Editing a nanobody against a HIT domain-containing protein

The starting design was a nanobody (VHH) modelled with all three of its CDR loops against a HIT domain-containing protein from Pseudomonadota. All structures were computed, and each effect came from comparing predicted interfaces, with nothing measured.

Target sequence: MSPSAWSLHPTLEKDTISIGDLPLSRVLVIKDANYPWLLLVPRRPDAVEIIDLNEIEQAQLTTEINRVARALKEITKPDKLNIAALGNVVPQLHVHIIARRTTDAAWPRPVWGAVPPLAHDPQEVEAFIAALRRKIWLS

Starting nanobody: QLQLVESGGGLVQAGGSMRLSCAASGFVRILSIGWHRQAPGKQRELVAKIGVGITVYDDSVKGRFTISRDNTKNTVYLQMNSLKVEDTAVYYCAARASIRGRIYHYWGQGTQVTVSS

Modelled complex:
């Protein structure tokens, strides 16, 4: 693998906080206090769609989605998870993992376009990231 | 408009327990809610907070204090165990809420907790 050949899309870099790397994907937190909202971005150059990954990489992506989704579910205890790959604005392949509650700003609709993003409280987001890192890498 | 009303404060001996309650009323979406305290001669400091999907505690209260929320009653509780004299303070309920995409901060009037040795 050549890390210098892959880079995170500038829009994703601006809109997220990077929290660490799994063997395939970078794990990020979306800068929106309305939802506990994570991204996984496979570190493969030119990947736009899941089918651009080979079978081994697709299996690895599924393993990483499961690991991150379990961590998010345990920490946030949501009513539902939403897992989706939507790339009309940012074509670089990225997978959303979102903890949904029936009381959140968009329920029952998808979160895209529902309300403007809100700034995180620094202490809350730091605690959230610390809990995620512990569950994903240290457990 | 969000209104926060604290109750449950008072006098307690060191080593004892006490539970504070904060009733929230208003038609706003609460992003986080919790407790701050202010000891005599000190600045107000965070004690515990429930945010979107995570709970935060100050290091001095970890393992002794537990924050919880009853969404059906729109009430937040702070269970304080193994109380120490240094926990003596006015405890304030505080919340961040969103109204039409703007964030507002709300505070209760405070309730006195006094821990005697």

Residues are numbered sequentially along each chain, without an antibody scheme. In CDR1, Arg29 hydrogen-bonded to target Asn34 and lay against Ala105, Leu31 rested on target Leu118, and Ser32 hydrogen-bonded to target Glu124. In CDR2, Lys49 formed salt bridges with target Asp121 and Glu124, while Val52 and Ile54 met target Pro36 and Phe128, respectively. In CDR3, Arg96 engaged target Ala119 and Asp121, and Ile103 leaned on target Leu118. Each step edited the best nanobody so far, called the parent sequence.

The first variant, R29W, was predicted to bind the target worse. Arg29 in CDR1 had spanned two target loops, at Asn34 and Ala105, and a rigid indole may be unable to copy that flexible, polar reach. The variant could not be placed reliably, and the parent sequence was kept.

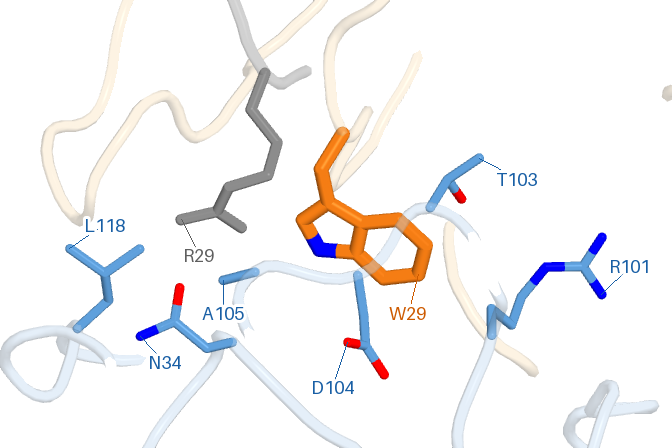
R29W near target Asn34 and Ala105, with the old side chain in gray, the new one in orange and target residues in blue. These views use one predicted model apiece and draw its polar contacts as dashes; the description keeps to bonds found in a majority of the models.

When introduced into this binder, S32N impaired predicted binding. The small hydroxyl of Ser32 had hydrogen-bonded to Glu124 on a target helix. Asparagine can also donate a hydrogen bond, but its larger amide may not have fitted, though no dependable pose emerged to show this. Serine stayed.

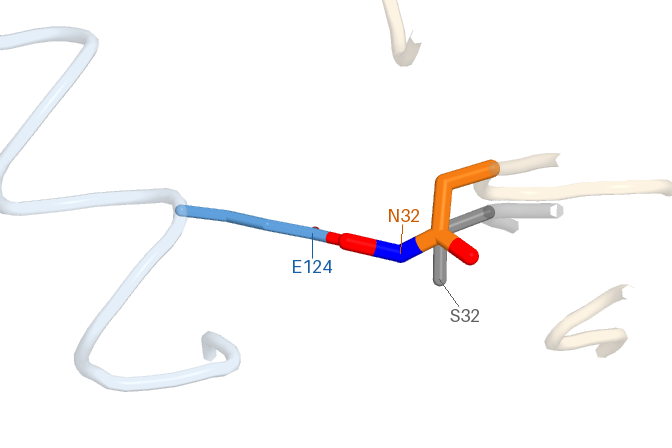
S32N beside target Glu124.

Computationally, the binder carrying R102K bound favorably compared with the parent sequence. Arg102 in CDR3 had made no consistent contact, and lysine, which keeps the positive charge, only grazed target Leu118. So faint a contact does not explain the gain. R102K was carried forward.

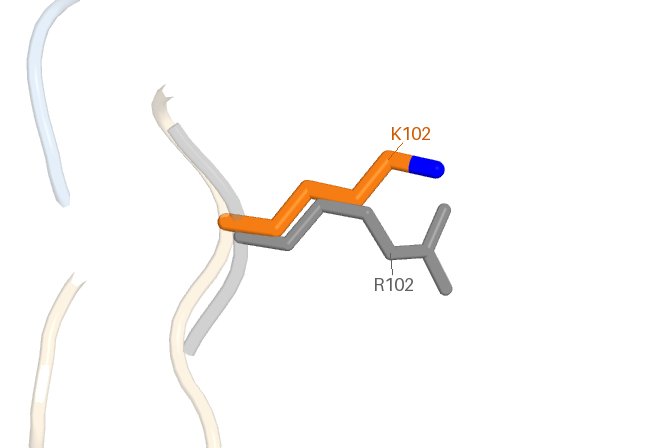
R102K, with no target residue close enough to draw.

The model suggested that L31I left affinity lower than before. Leu31 had made a hydrophobic contact with target Leu118. Isoleucine is just as nonpolar but branches nearer the backbone, so shape may have mattered here. The variant's placement was uncertain, and the edit was dropped.

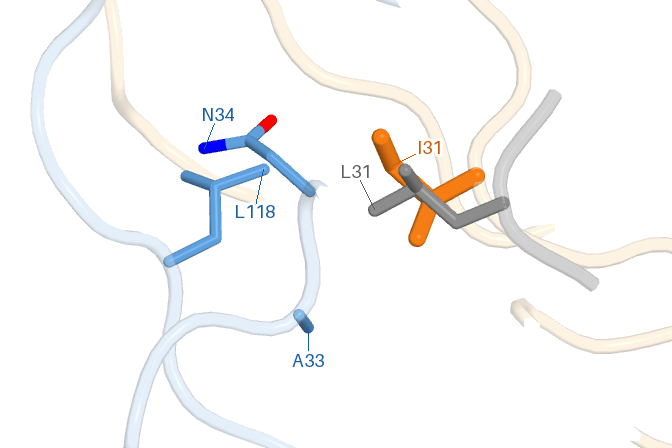
L31I with target Ala33, Asn34 and Leu118.

Predicted affinity after R96K stood far below that of the parent sequence. Arg96 in CDR3 had donated a hydrogen bond to the backbone of target Ala119 and lain against Asp121; the lysine variant found no trustworthy pose. Since the charge was preserved, arginine's flat, multi-donor guanidinium group was probably what counted. Arg96 was retained.

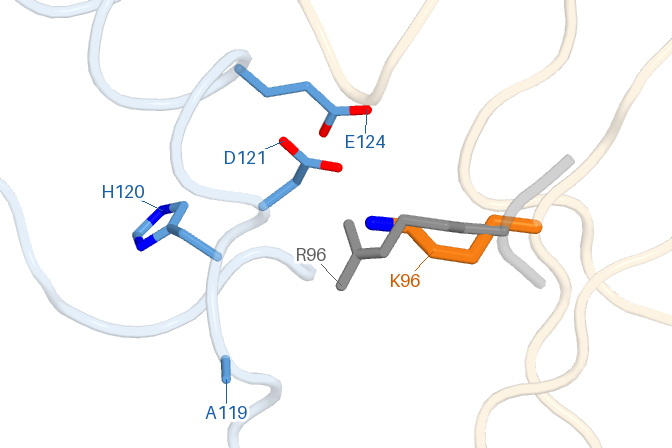
R96K with target Ala119, His120, Asp121 and Glu124.

There was reason to expect that R29W, now made alongside Lys102, would make binding much weaker. Once more the edit removed the arginine that met target Asn34 and Ala105, and once more the complex was poorly defined. The change in CDR3 had not made tryptophan acceptable, and it was discarded.

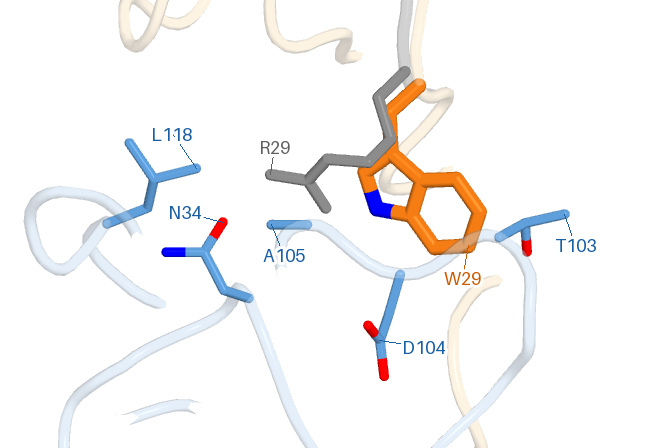
R29W laid onto the earlier design's pose, near target Asn34, Ala105 and Leu118.

The I54L variant was predicted to bind the target far worse. In the parent sequence, Ile54 of CDR2 sat against Ala127 and Phe128 on the target helix. Moving a methyl branch may have spoiled a close hydrophobic fit, although the variant's position was too doubtful to confirm it. Isoleucine remained.

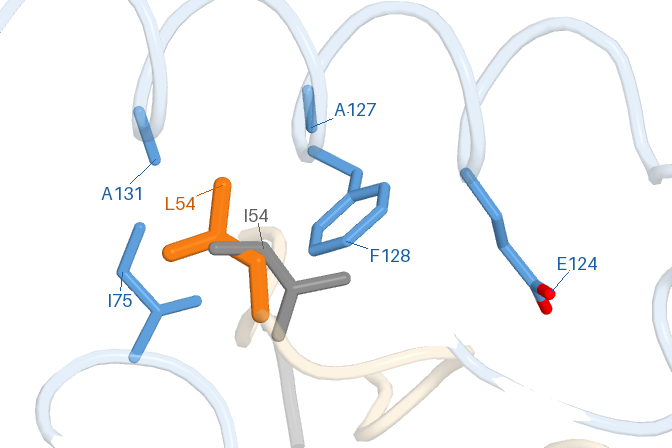
I54L among target Ile75, Ala127, Phe128 and Ala131.

Introducing R29Y greatly impaired modelled binding and left the nanobody without a reliable placement. Tyrosine offers a hydroxyl, but its stiff ring apparently replaced arginine no more successfully than tryptophan had between target Asn34 and Ala105. The parent sequence was unchanged.

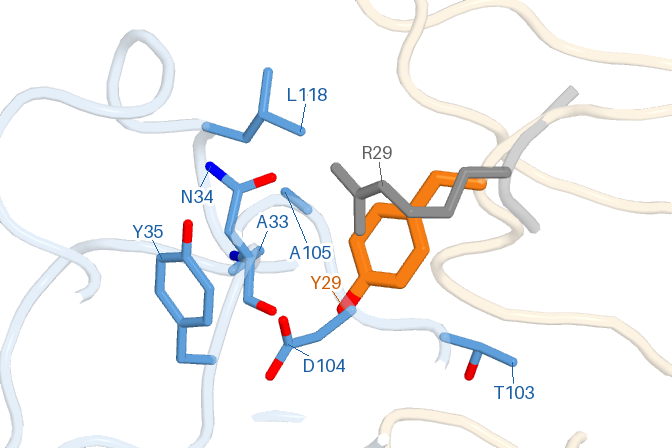
R29Y laid onto the earlier design's pose, near target Asn34, Tyr35 and Ala105.

Computationally, the binder carrying V56I bound more favorably than the parent sequence. Val56 in CDR2 had only brushed target Gln123, Glu124 and Ala127, whereas isoleucine settled against them. The extra carbon probably closed a gap, since even polar helix residues offer nonpolar stems to pack against. V56I joined R102K in the parent sequence.

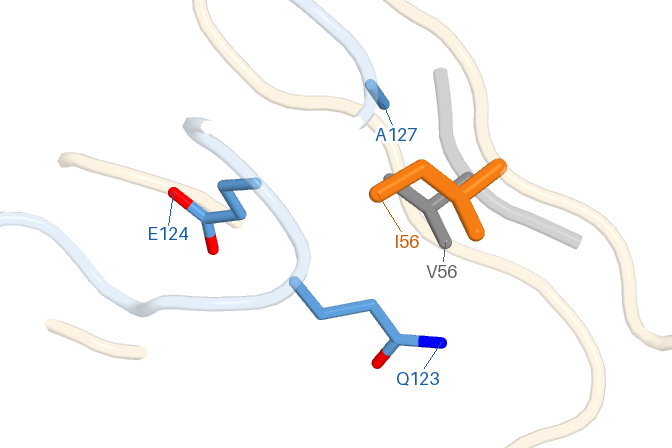
V56I beside target Gln123, Glu124 and Ala127.

The model suggested that R96G left affinity much lower than before. Glycine gave up the hydrogen bond to target Ala119, the packing against Asp121 and a salt bridge that Arg96 by then made with Glu124. Binder Ser32 also lost its bond to that glutamate. A new contact between binder Val52 and target Tyr35 evidently did not compensate, and the edit was rejected.

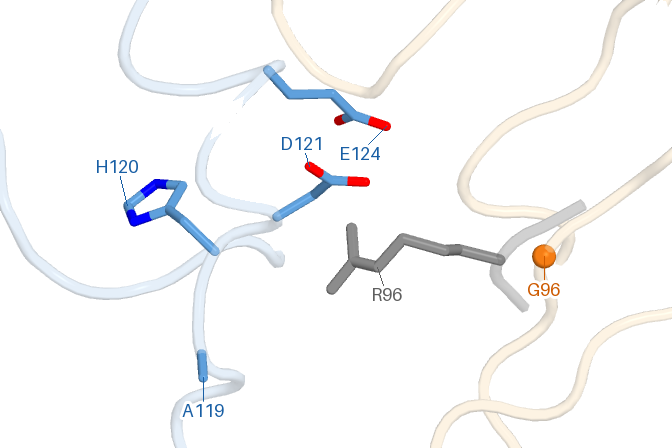
R96G with target Ala119, His120, Asp121 and Glu124.

Computed affinity after L31K fell far below that of the parent sequence. The edit put a charged amine where leucine had met target Leu118, and no clear binding mode resulted. Together with L31I, this suggested that the spot favored both leucine's nonpolar character and its shape. Leu31 was kept.

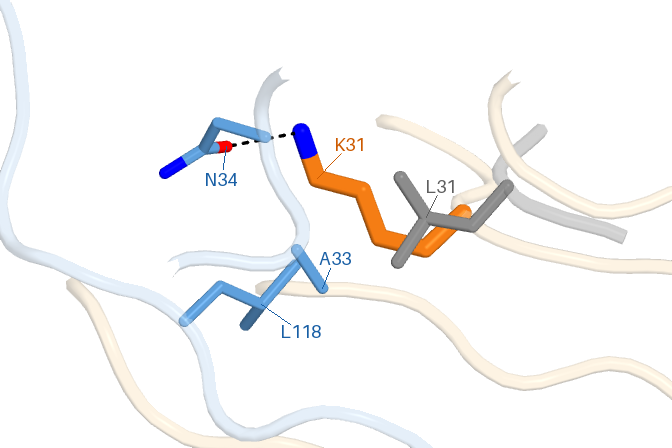
L31K with target Ala33, Asn34 and Leu118.

There was reason to expect weaker binding from S32G. Without the hydroxyl, the hydrogen bond to target Glu124 disappeared, and binder Arg96 lost its bond to target Ala119, although binder Val52 gained contact with target Tyr35. Glycine may have loosened CDR1 and shifted its neighbors. The edit was set aside.

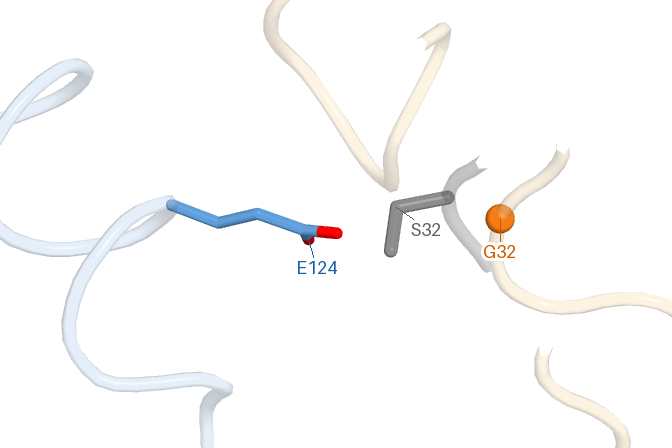
S32G beside target Glu124.

The G53L variant was predicted to bind the target better. Gly53 in CDR2 had only skimmed target Ile75 and Thr76. Leucine nestled among target Pro36, His120, Glu124, Val125 and Phe128, and its backbone hydrogen-bonded to Glu124. On either side, binder Val52 gained packing with target Tyr35 and a backbone hydrogen bond to Glu124, and binder Ile54 reached target Ile75.

In exchange, target Glu124 lost its hydrogen bond from binder Ser32 and its salt bridge and packing with binder Lys49. Filling a largely nonpolar hollow between loops and helix, while giving the glutamate backbone partners, seems to have outweighed those losses. G53L was carried forward.

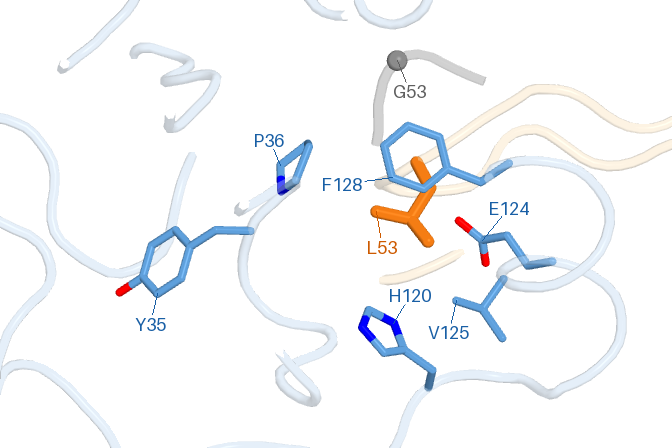
G53L, with the earlier binder laid onto the variant's pose, among target Tyr35, Pro36, His120, Glu124, Val125 and Phe128.

When introduced into this binder, I99L had no appreciable effect on predicted binding. Neither side chain at this CDR3 position held a contact with the target, which may be why a swap so costly at position 54 passed unnoticed here. The parent sequence kept Ile99.

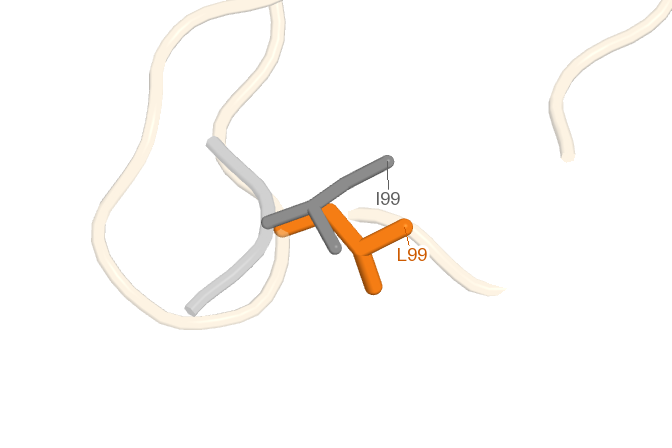
I99L, with no target residue within drawing range.

Computationally, the binder carrying H105Y bound comparably to the parent sequence. His105 in CDR3 made no lasting contact with the target, and the larger tyrosine ring found none either. The edit was not adopted.

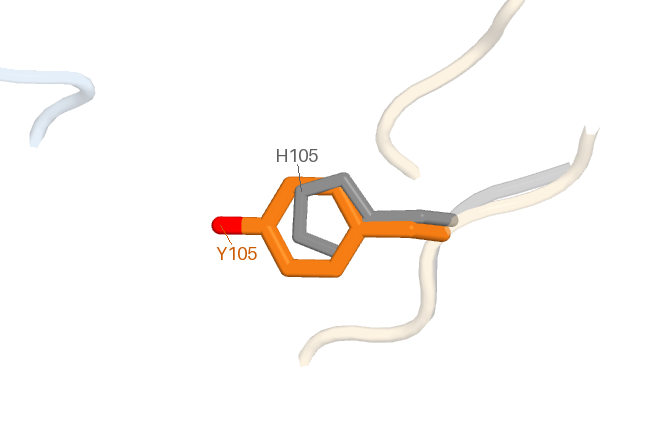
H105Y, with no target residue near enough to show.

The model suggested that K102E left affinity about where it was. Glutamate, like lysine, only grazed target Leu118. Because reversing the charge mattered so little, the earlier gain from R102K was unlikely to reflect an attraction that needed lysine. Lys102 stayed.

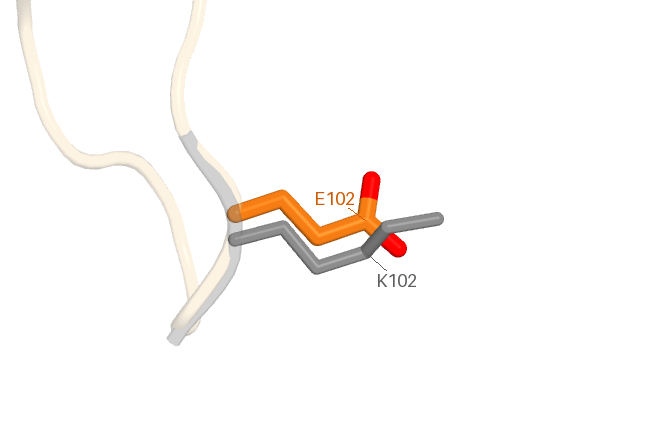
K102E, with no target residue close enough to draw.

Predicted affinity after I54D stood far below that of the parent sequence. Ile54 had lain against target Ile75, Ala127 and Phe128, but aspartate kept only the contact with Ile75, and binder Ile56 came away from target Gln123. A short carboxylate probably covered this nonpolar patch poorly and was costly to shield from water. The edit was dropped.

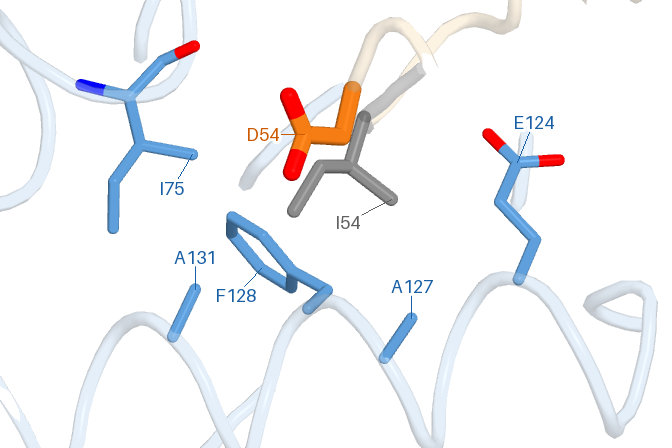
I54D among target Ile75, Ala127, Phe128 and Ala131.

There was reason to expect that K102N would make binding neither stronger nor weaker. Neutral asparagine brushed target Leu118 as lightly as lysine had, consistent with a position at the rim of the interface. The parent sequence was retained.

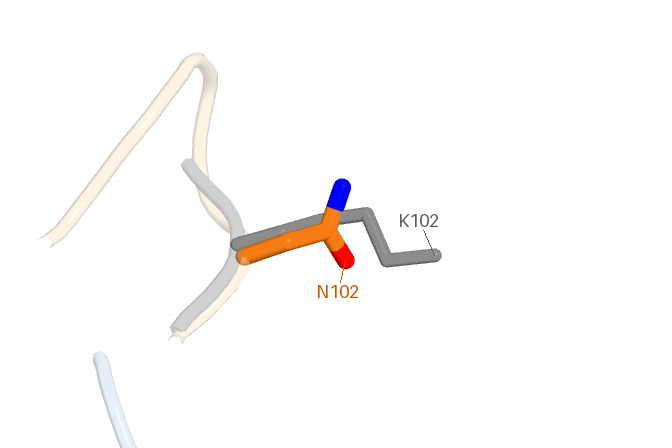
K102N, with no target residue near enough to show.

The best design was therefore G53L+V56I+R102K. It was predicted to bind far better than the starting nanobody, and its interface was modelled with confidence.

Final nanobody: QLQLVESGGGLVQAGGSMRLSCAASGFVRILSIGWHRQAPGKQRELVAKIGVLITIYDDSVKGRFTISRDNTKNTVYLQMNSLKVEDTAVYYCAARASIRGKIYHYWGQGTQVTVSS

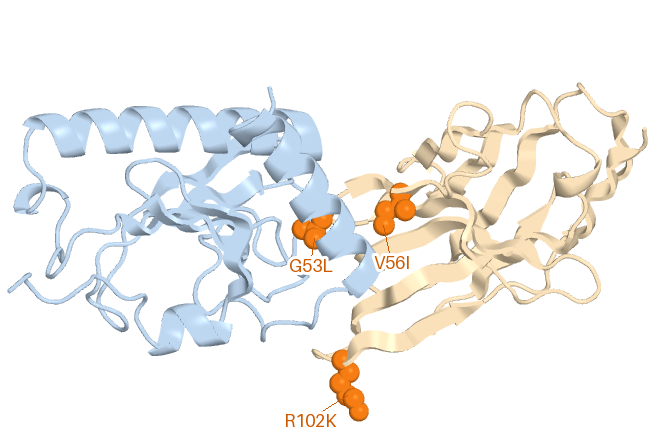
The whole final complex, with the target in pale blue, the binder in pale orange and the side chains that differ from the start as orange spheres.

Against this target, the predictions favored a closely fitted hydrophobic CDR2. That meant leucine at binder position 53 between target Pro36 and the helix bearing Val125 and Phe128, isoleucine at 54 against target Ile75, Ala127 and Phe128, and isoleucine at 56 along target Gln123, Glu124 and Ala127. Around this core, they favored arginine at 29 for target Asn34 and Ala105, leucine at 31 for target Leu118, and arginine at 96 for target Ala119 and Asp121. Serine was preferred at 32, though it was tested only before its hydrogen bond was lost. Binder Lys49, Val52 and Ile103 also made contacts in the final complex but were never edited.

The changes to avoid, by these predictions, were aromatic rings at binder position 29, charges at the nonpolar positions 31 and 54, and loss of the guanidinium at 96. Even swaps between leucine and isoleucine were costly where packing was already established, while the edits at 99 and 105 and the replacements of Lys102 mattered little. The gains that contacts could explain came from giving more nonpolar bulk to small residues that had only just reached the target.